Nanobody design against a Bordetella antibiotic biosynthesis monooxygenase

The target was a Bordetella protein annotated as an antibiotic biosynthesis monooxygenase, possibly just one domain of it.

Target sequence: MALHVIASFAARPESFKQVRELLISLIEPIRQDPGCIQCDLVTSADRPLELLFVEQWRGAPELERHLADPGIASVVQQAAPMLARPFSLERFTPVG

Starting nanobody: QVQLVESGGGLVQPGGSLRLSCAASGFTFSRYNMNWYRQVPGQGLEWVTSIQSGGFKFYADSVKGRFTVSRDNPKSTVSLQMNSLKPEDTGVYYCMAESFFNPGDKHWGQGTQVTVSS

The site comprised a helical stretch between target Leu67 and Pro81, the loop from Leu83 to Phe87, and the strand from Ser88 to Arg91. All structures and effects on binding described here were computed, not measured. Numbering runs sequentially along each chain, without an antibody scheme. Each trial made one or more swaps in the best nanobody so far, called the parent. The starting nanobody had no reliable placement on the target.

Trial 1. Phe58Tyr in CDR2 and Pro103Leu in CDR3 increased predicted affinity, and the variant became the parent. A defined complex emerged, in which Tyr58 hydrogen-bonded to the backbone of target Ala80 and lay against that residue and the Leu83 to Pro86 loop. Leu103 packed on target Leu67 and Leu89, with a backbone hydrogen bond to Arg91. Unlike proline, leucine has a backbone NH to donate, which may have helped, but the swaps' contributions could not be separated.

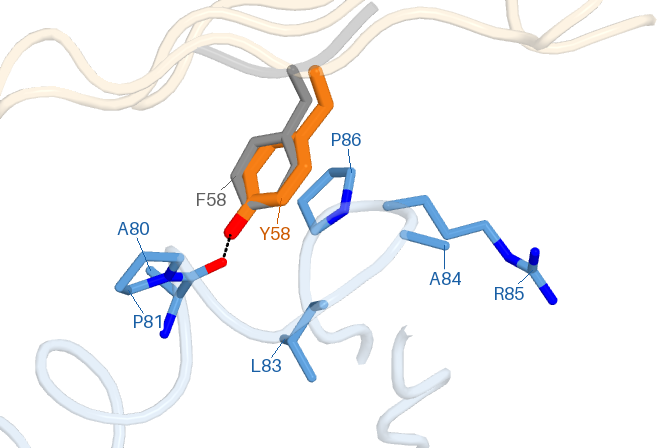
Phe58Tyr beside target Ala80, Pro81 and Leu83 to Pro86, with the old side chain gray, the new one orange and target residues blue. Each close-up shows one of several predicted models, with close polar atoms joined by dashes; some don't hold up in repeat predictions, and the text doesn't count them.

Trial 2. With Asn35Gln in CDR1 and Phe56Tyr in CDR2, the modelled interaction got weaker, and the parent stayed. Asn35 had only grazed target Pro86, while Phe56 had covered Ala80 and Pro81. The variant had no trustworthy placement, so it was unclear whether the longer amide or the added hydroxyl was responsible.

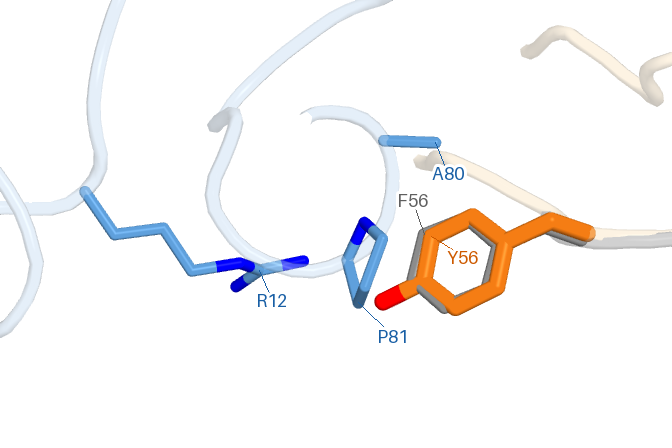
Phe56Tyr with target Arg12, Ala80 and Pro81.

Trial 3. Tyr58Arg, Phe101Leu and Asp105Ser made the nanobody much less likely to bind, by the model, and were dropped. Tyr58 had covered the target loop, Phe101 had rested on target Leu67, Ala68 and Ala73, and Asp105 had made no lasting contact. No convincing complex remained. Removing both aromatic rings was a plausible cause, as was bringing a positive charge near target Arg85.

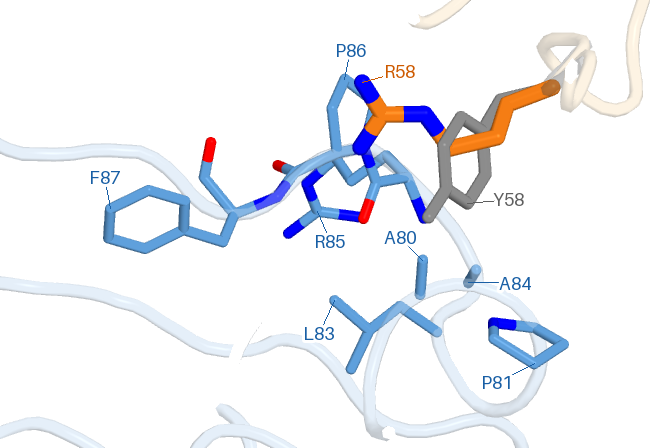
Tyr58Arg, laid onto the parent's pose, with target Ala80, Pro81 and Leu83 to Phe87.

Trial 4. Leu103Ala alone raised predicted affinity sharply and was carried forward. The nanobody shifted, and position 103 exchanged its earlier contacts for a backbone-to-backbone hydrogen bond with target Leu89 and packing on Glu90. Binder Phe101 left target Ala68, gaining Ile72, Phe87 and a backbone hydrogen bond to Arg91, while framework Trp47 came off target Pro86. The small side chain apparently let CDR3 approach the strand closely enough to pair with it and seat Phe101 better.

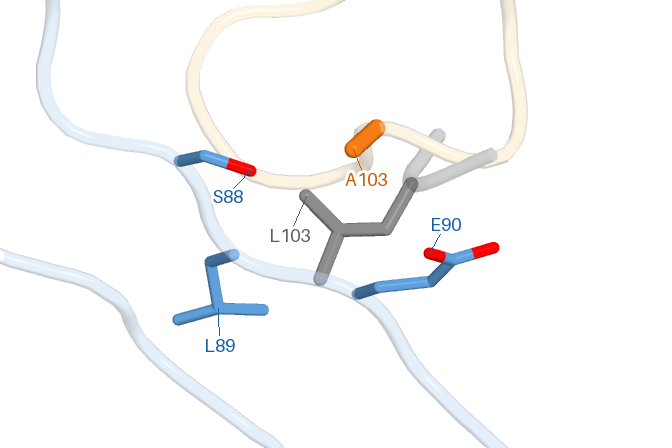
Leu103Ala, with the old binder laid onto the new pose, beside target Ser88, Leu89 and Glu90.

Trial 5. After Phe100Tyr and Gly104Glu, the modelled interaction was far weaker, so neither was kept. Phe100 had packed on target Val76 and Phe87, but in the shifted complex tyrosine reached only Phe87. Gly104 had brushed target Glu90, whereas glutamate found no stable partner. Binder Phe101 lost its hold on target Ile72, Phe87 and Arg91. A hydroxyl on a nonpolar patch or repulsion from Glu90 could each have contributed.

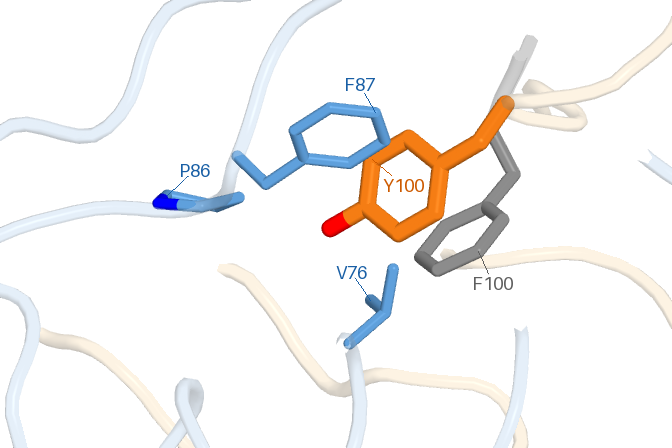
Phe100Tyr with target Val76, Pro86 and Phe87.

Trial 6. Pairing Gln52Ile with Tyr58Glu greatly decreased predicted affinity, leaving the parent in place. Gln52 had made only glancing contact with target Val76, Ala80, Pro86 and Phe87, while Tyr58 had lain along the loop. The variant could not be placed reliably. Glutamate would replace that broad ring surface poorly, even with target Arg85 nearby, although the isoleucine may have shared the blame.

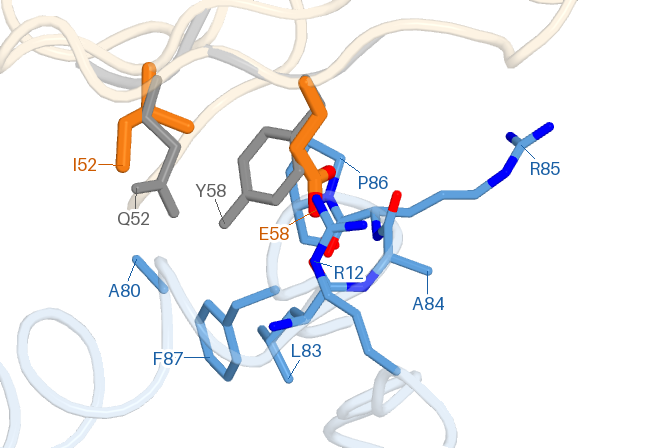
Tyr58Glu and Gln52Ile, laid onto the parent's pose, with target Arg12, Ala80 and Leu83 to Phe87.

Trial 7. Phe100Leu by itself left the nanobody far less likely to bind, by the model, and was set aside. Leucine packed on target Val76 and Phe87 just as phenylalanine had, but the nanobody moved. Binder Trp47 returned to target Pro86, and binder Phe101 gave up target Ile72, Phe87 and the hydrogen bond to Arg91. In this parent, the ring at position 100 seemed to help position its neighbour.

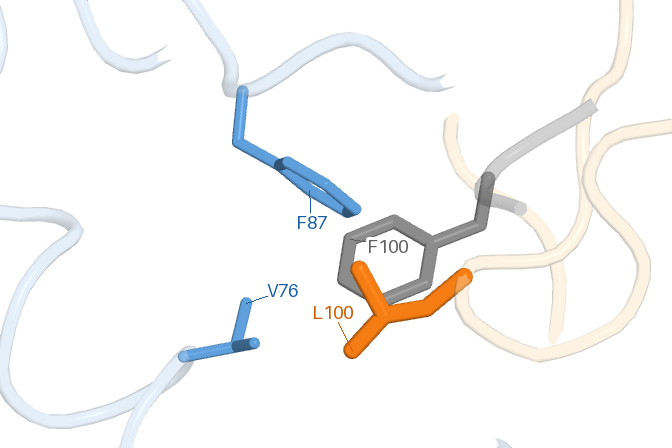
Phe100Leu with target Val76 and Phe87.

Trial 8. Phe101Val and Gly104Ile weakened the modelled interaction severely and were discarded. Phe101 had spanned target Leu67, Ile72 and Phe87, while valine scarcely reached Leu67. Ile104 found target Arg91, but the pose changed: binder Phe100 left target Val76, binder Asn102 left Arg91, and binder Ala103 no longer paired with Leu89. Valine was probably too short for the hydrophobic patch, and isoleucine may also have distorted CDR3.

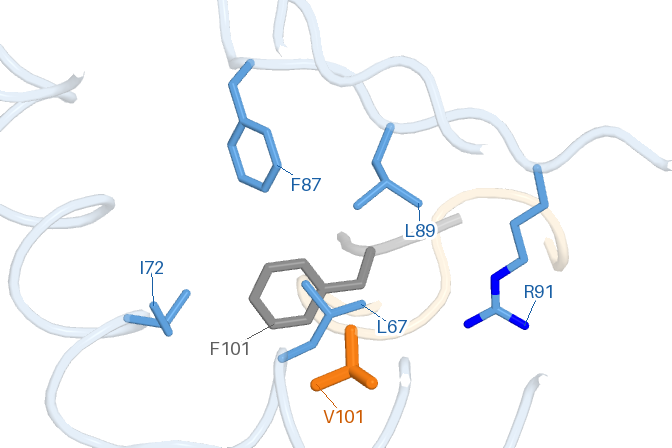
Phe101Val with target Leu67, Ile72, Phe87, Leu89 and Arg91.

Trial 9. Asn33Arg with Ala103Leu brought a large decrease in predicted affinity, and the parent was retained. Where Asn33 had hardly met target Phe87, arginine hydrogen-bonded to its backbone and packed on Pro86. Leu103 spread over target Ala60, Leu63, Glu64, Leu67 and Arg91, with a backbone hydrogen bond to Arg91. However, the nanobody shifted, losing the pairing with target Leu89 and the contacts Phe101 had gained in trial 4. Extra packing apparently did not make up for displacing CDR3.

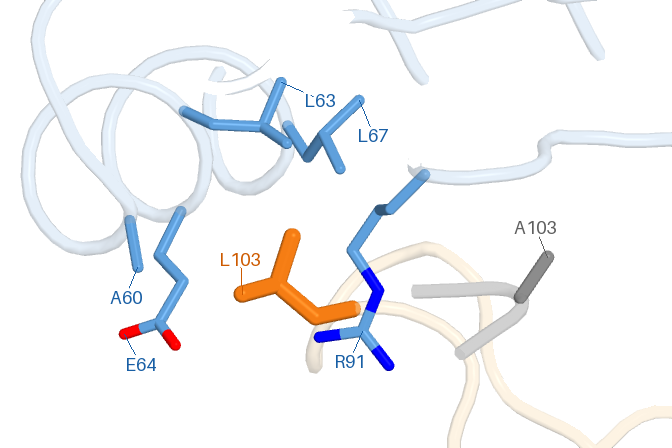
Ala103Leu, with the old binder laid onto the new pose, beside target Ala60, Leu63, Glu64, Leu67 and Arg91.

Trial 10. Gln52Asp and Gly54Leu made binding more likely, by the model, and both entered the parent. Asp52 skimmed target Ala80 and Pro86, no longer reaching Val76 or Phe87 as glutamine had. Leu54 packed against target Gln77, where glycine had made no consistent contact. Added surface against the helix was a reasonable explanation, though neither swap was tested alone.

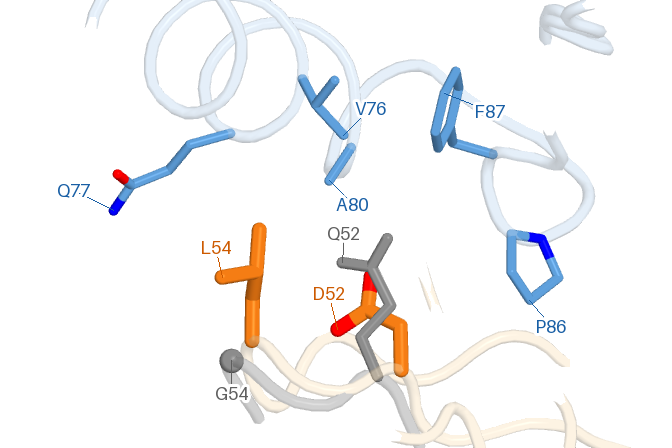
Gln52Asp and Gly54Leu with target Val76, Gln77, Ala80, Pro86 and Phe87.

Trial 11. Asn33Leu, Leu54Phe and Tyr58Val cut predicted affinity steeply, and none was kept. In the parent, Asn33 had lightly touched target Pro86 and Phe87, Leu54 had rested on Gln77, and Tyr58 had covered the loop. The variant had no dependable pose. Valine could hardly span the surface the ring had covered, but the other swaps might also have hurt.

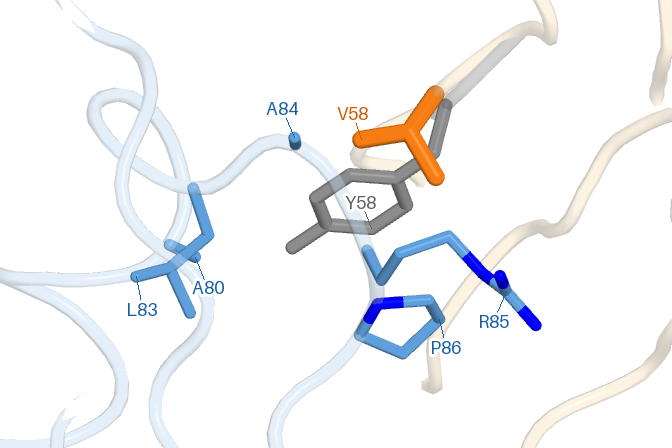
Tyr58Val, laid onto the parent's pose, with target Ala80 and Leu83 to Pro86.

Trial 12. Under Asn102Leu and Gly104Arg the modelled interaction became much weaker, and the parent stood. Asn102 had packed on target Arg91, with Gly104 at the edge of Glu90. Although arginine could in principle pair with that glutamate, no credible complex was predicted. Either swap might have disturbed the backbone around binder Ala103.

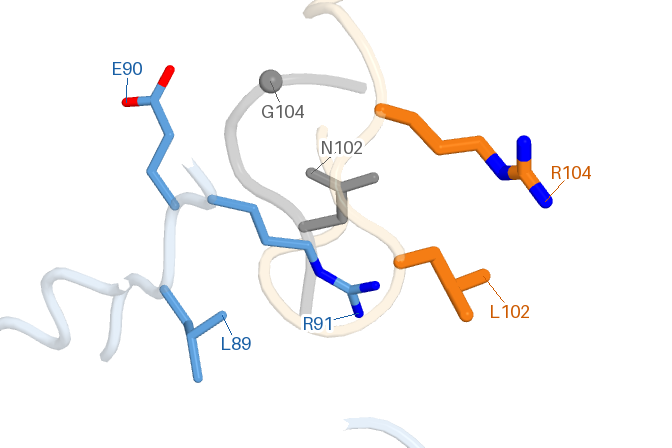
Asn102Leu and Gly104Arg, laid onto the parent's pose, with target Leu89, Glu90 and Arg91.

Trial 13. Phe56His and Phe101Tyr left predicted affinity essentially unchanged and were not adopted. Histidine covered target Ala80 and Pro81 as phenylalanine had. Tyr101 lost target Ile72 but kept Leu67, Phe87 and the backbone hydrogen bond to Arg91. Both positions seemed to tolerate a more polar ring.

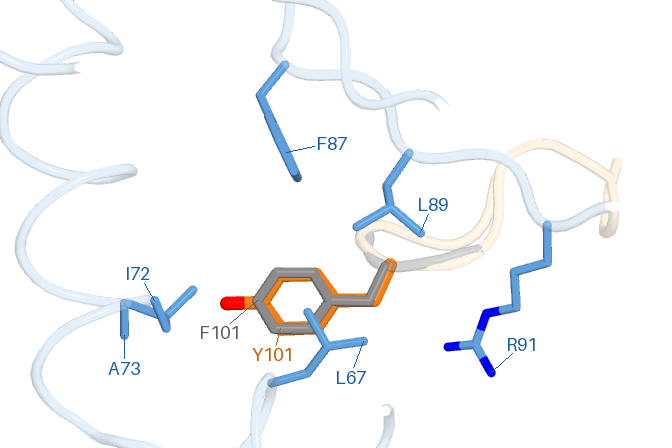
Phe101Tyr with target Leu67, Ile72, Ala73, Phe87, Leu89 and Arg91.

Trial 14. Asn102Phe alone made the nanobody considerably less likely to bind, by the model, and was rejected. The ring kept asparagine's contact with target Arg91 and added Glu64, but binder Phe101 lost target Ile72 and its hydrogen bond to Arg91. A bulky hydrophobic group here probably unsettled the neighbouring anchor, a reading that also fits the leucine in trial 12.

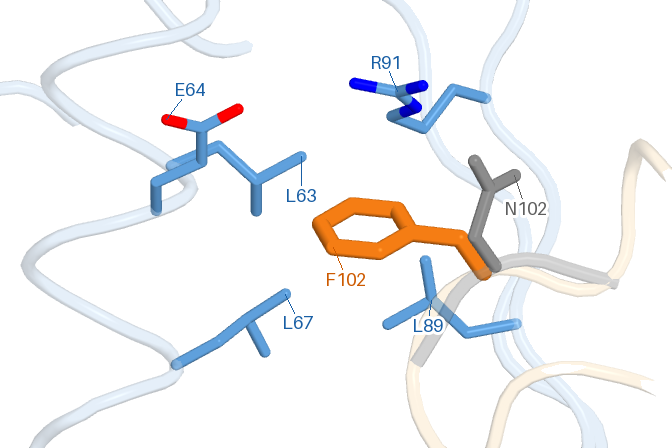
Asn102Phe with target Leu63, Glu64, Leu67, Leu89 and Arg91.

Trial 15. Tyr58Phe barely altered the strength of the modelled interaction, so tyrosine stayed. The hydrogen bond to target Ala80 disappeared, but phenylalanine still packed on Ala80, Leu83, Arg85 and Pro86. The ring therefore appeared to matter more than the hydroxyl, which hints that Pro103Leu drove the gain in trial 1.

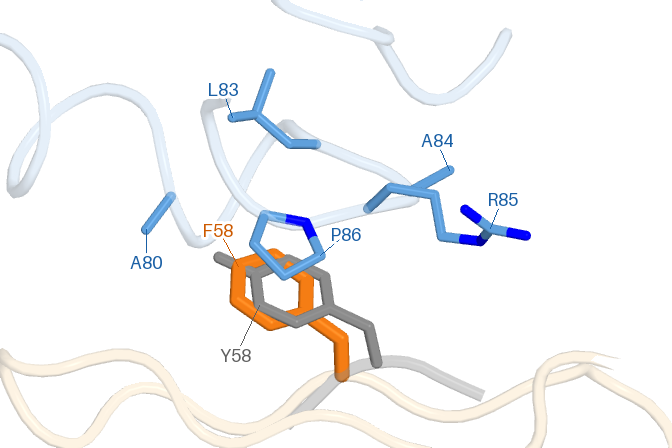
Tyr58Phe with target Ala80 and Leu83 to Pro86.

Trial 16. Ser53Ala, Ser99Gly and Phe100Leu together increased predicted affinity and gave a new parent. Positions 53 and 99 had no persistent target contact before or after, and Leu100 only brushed target Val76, Phe87 and Leu89, where phenylalanine had packed on Val76 and Phe87. These contacts did not explain the gain. Phe100Leu had been costly in trial 7, so its effect apparently depended on context, perhaps the flexible Gly99 or the altered CDR2.

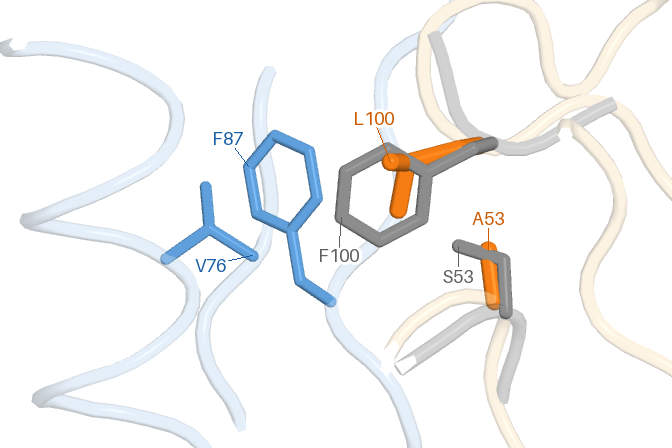
Phe100Leu and Ser53Ala with target Val76 and Phe87.

Trial 17. Tyr58Lys, Phe101Met and Gly104Arg made binding far less likely, by the model, and the parent was unchanged. Tyr58 had covered the target loop, Phe101 had by now reached target Val76 as well as Leu67, Ile72 and Phe87, and Gly104 had just touched Glu90. The variant had no believable placement. Flexible chains were probably poor substitutes for the rings, and arginine may have crowded CDR3.

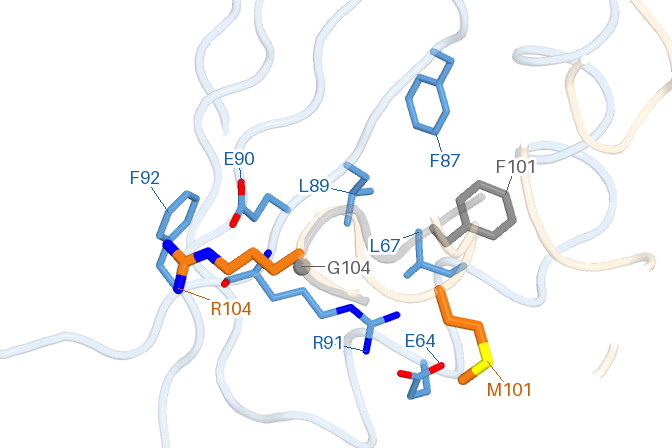
Phe101Met and Gly104Arg, laid onto the parent's pose, with target Glu64, Leu67, Phe87 and Leu89 to Phe92.

Trial 18. With Asn33Met alone, predicted affinity fell markedly, and the swap was not kept. In this parent Asn33 hydrogen-bonded to the backbone of target Phe87, whereas methionine merely packed on Pro86. The nanobody shifted, and binder Asn102 traded its packing on target Arg91 for a hydrogen bond to the Leu89 backbone. Binder Leu54 left target Val76, and binder Ala103 lost its strand pairing. The short amide likely helped hold the nanobody in register.

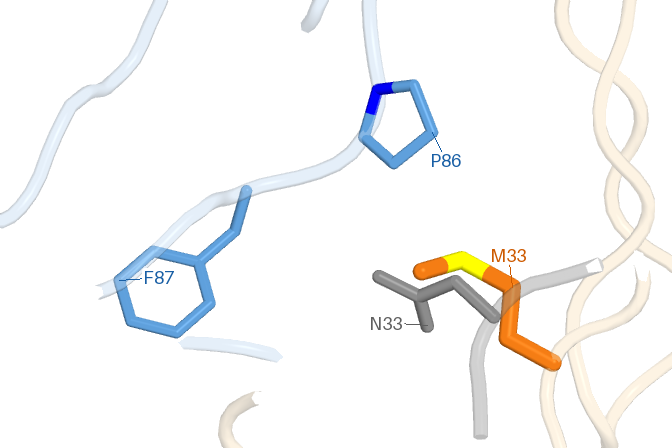
Asn33Met with target Pro86 and Phe87.

The best design overall came from trial 16, with a confidently modelled interface and far higher predicted affinity than the start. It carried Gln52Asp, Ser53Ala, Gly54Leu, Phe58Tyr, Ser99Gly, Phe100Leu and Pro103Ala.

Final nanobody: QVQLVESGGGLVQPGGSLRLSCAASGFTFSRYNMNWYRQVPGQGLEWVTSIDALGFKYYADSVKGRFTVSRDNPKSTVSLQMNSLKPEDTGVYYCMAEGLFNAGDKHWGQGTQVTVSS

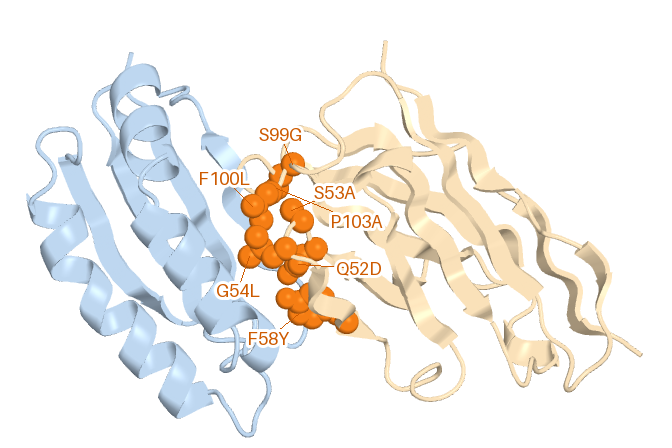
The whole final complex, with the target pale blue, the binder pale orange and side chains that differ from the start as orange spheres.

The predictions favor aromatic rings at binder position 58, against target Ala80 and the Leu83 to Pro86 loop, and at 101, among target Leu67, Ile72, Val76 and Phe87. They favor a small residue at binder 103, whose backbone can pair with target Leu89, flanked by Asn102 on target Arg91 and by Gly104. Binder Asn33 supplies a hydrogen bond to the target Phe87 backbone. Around this core, binder Leu54 meets target Val76 and Gln77, a ring at binder 56 covers target Ala80 and Pro81, and binder Tyr37, Trp47 and Ser50 support the target loop at Arg85 and Pro86.

The predictions argue against bulk at binder positions 102 and 103 and a long side chain at 33. They also disfavor replacing Gly104 or losing the rings at 58 and 101, although those changes always came with other swaps. Position 100 depends on its surroundings. Above all, the predictions favor keeping CDR3 paired with the strand and Phe101 seated over adding contacts that displace them.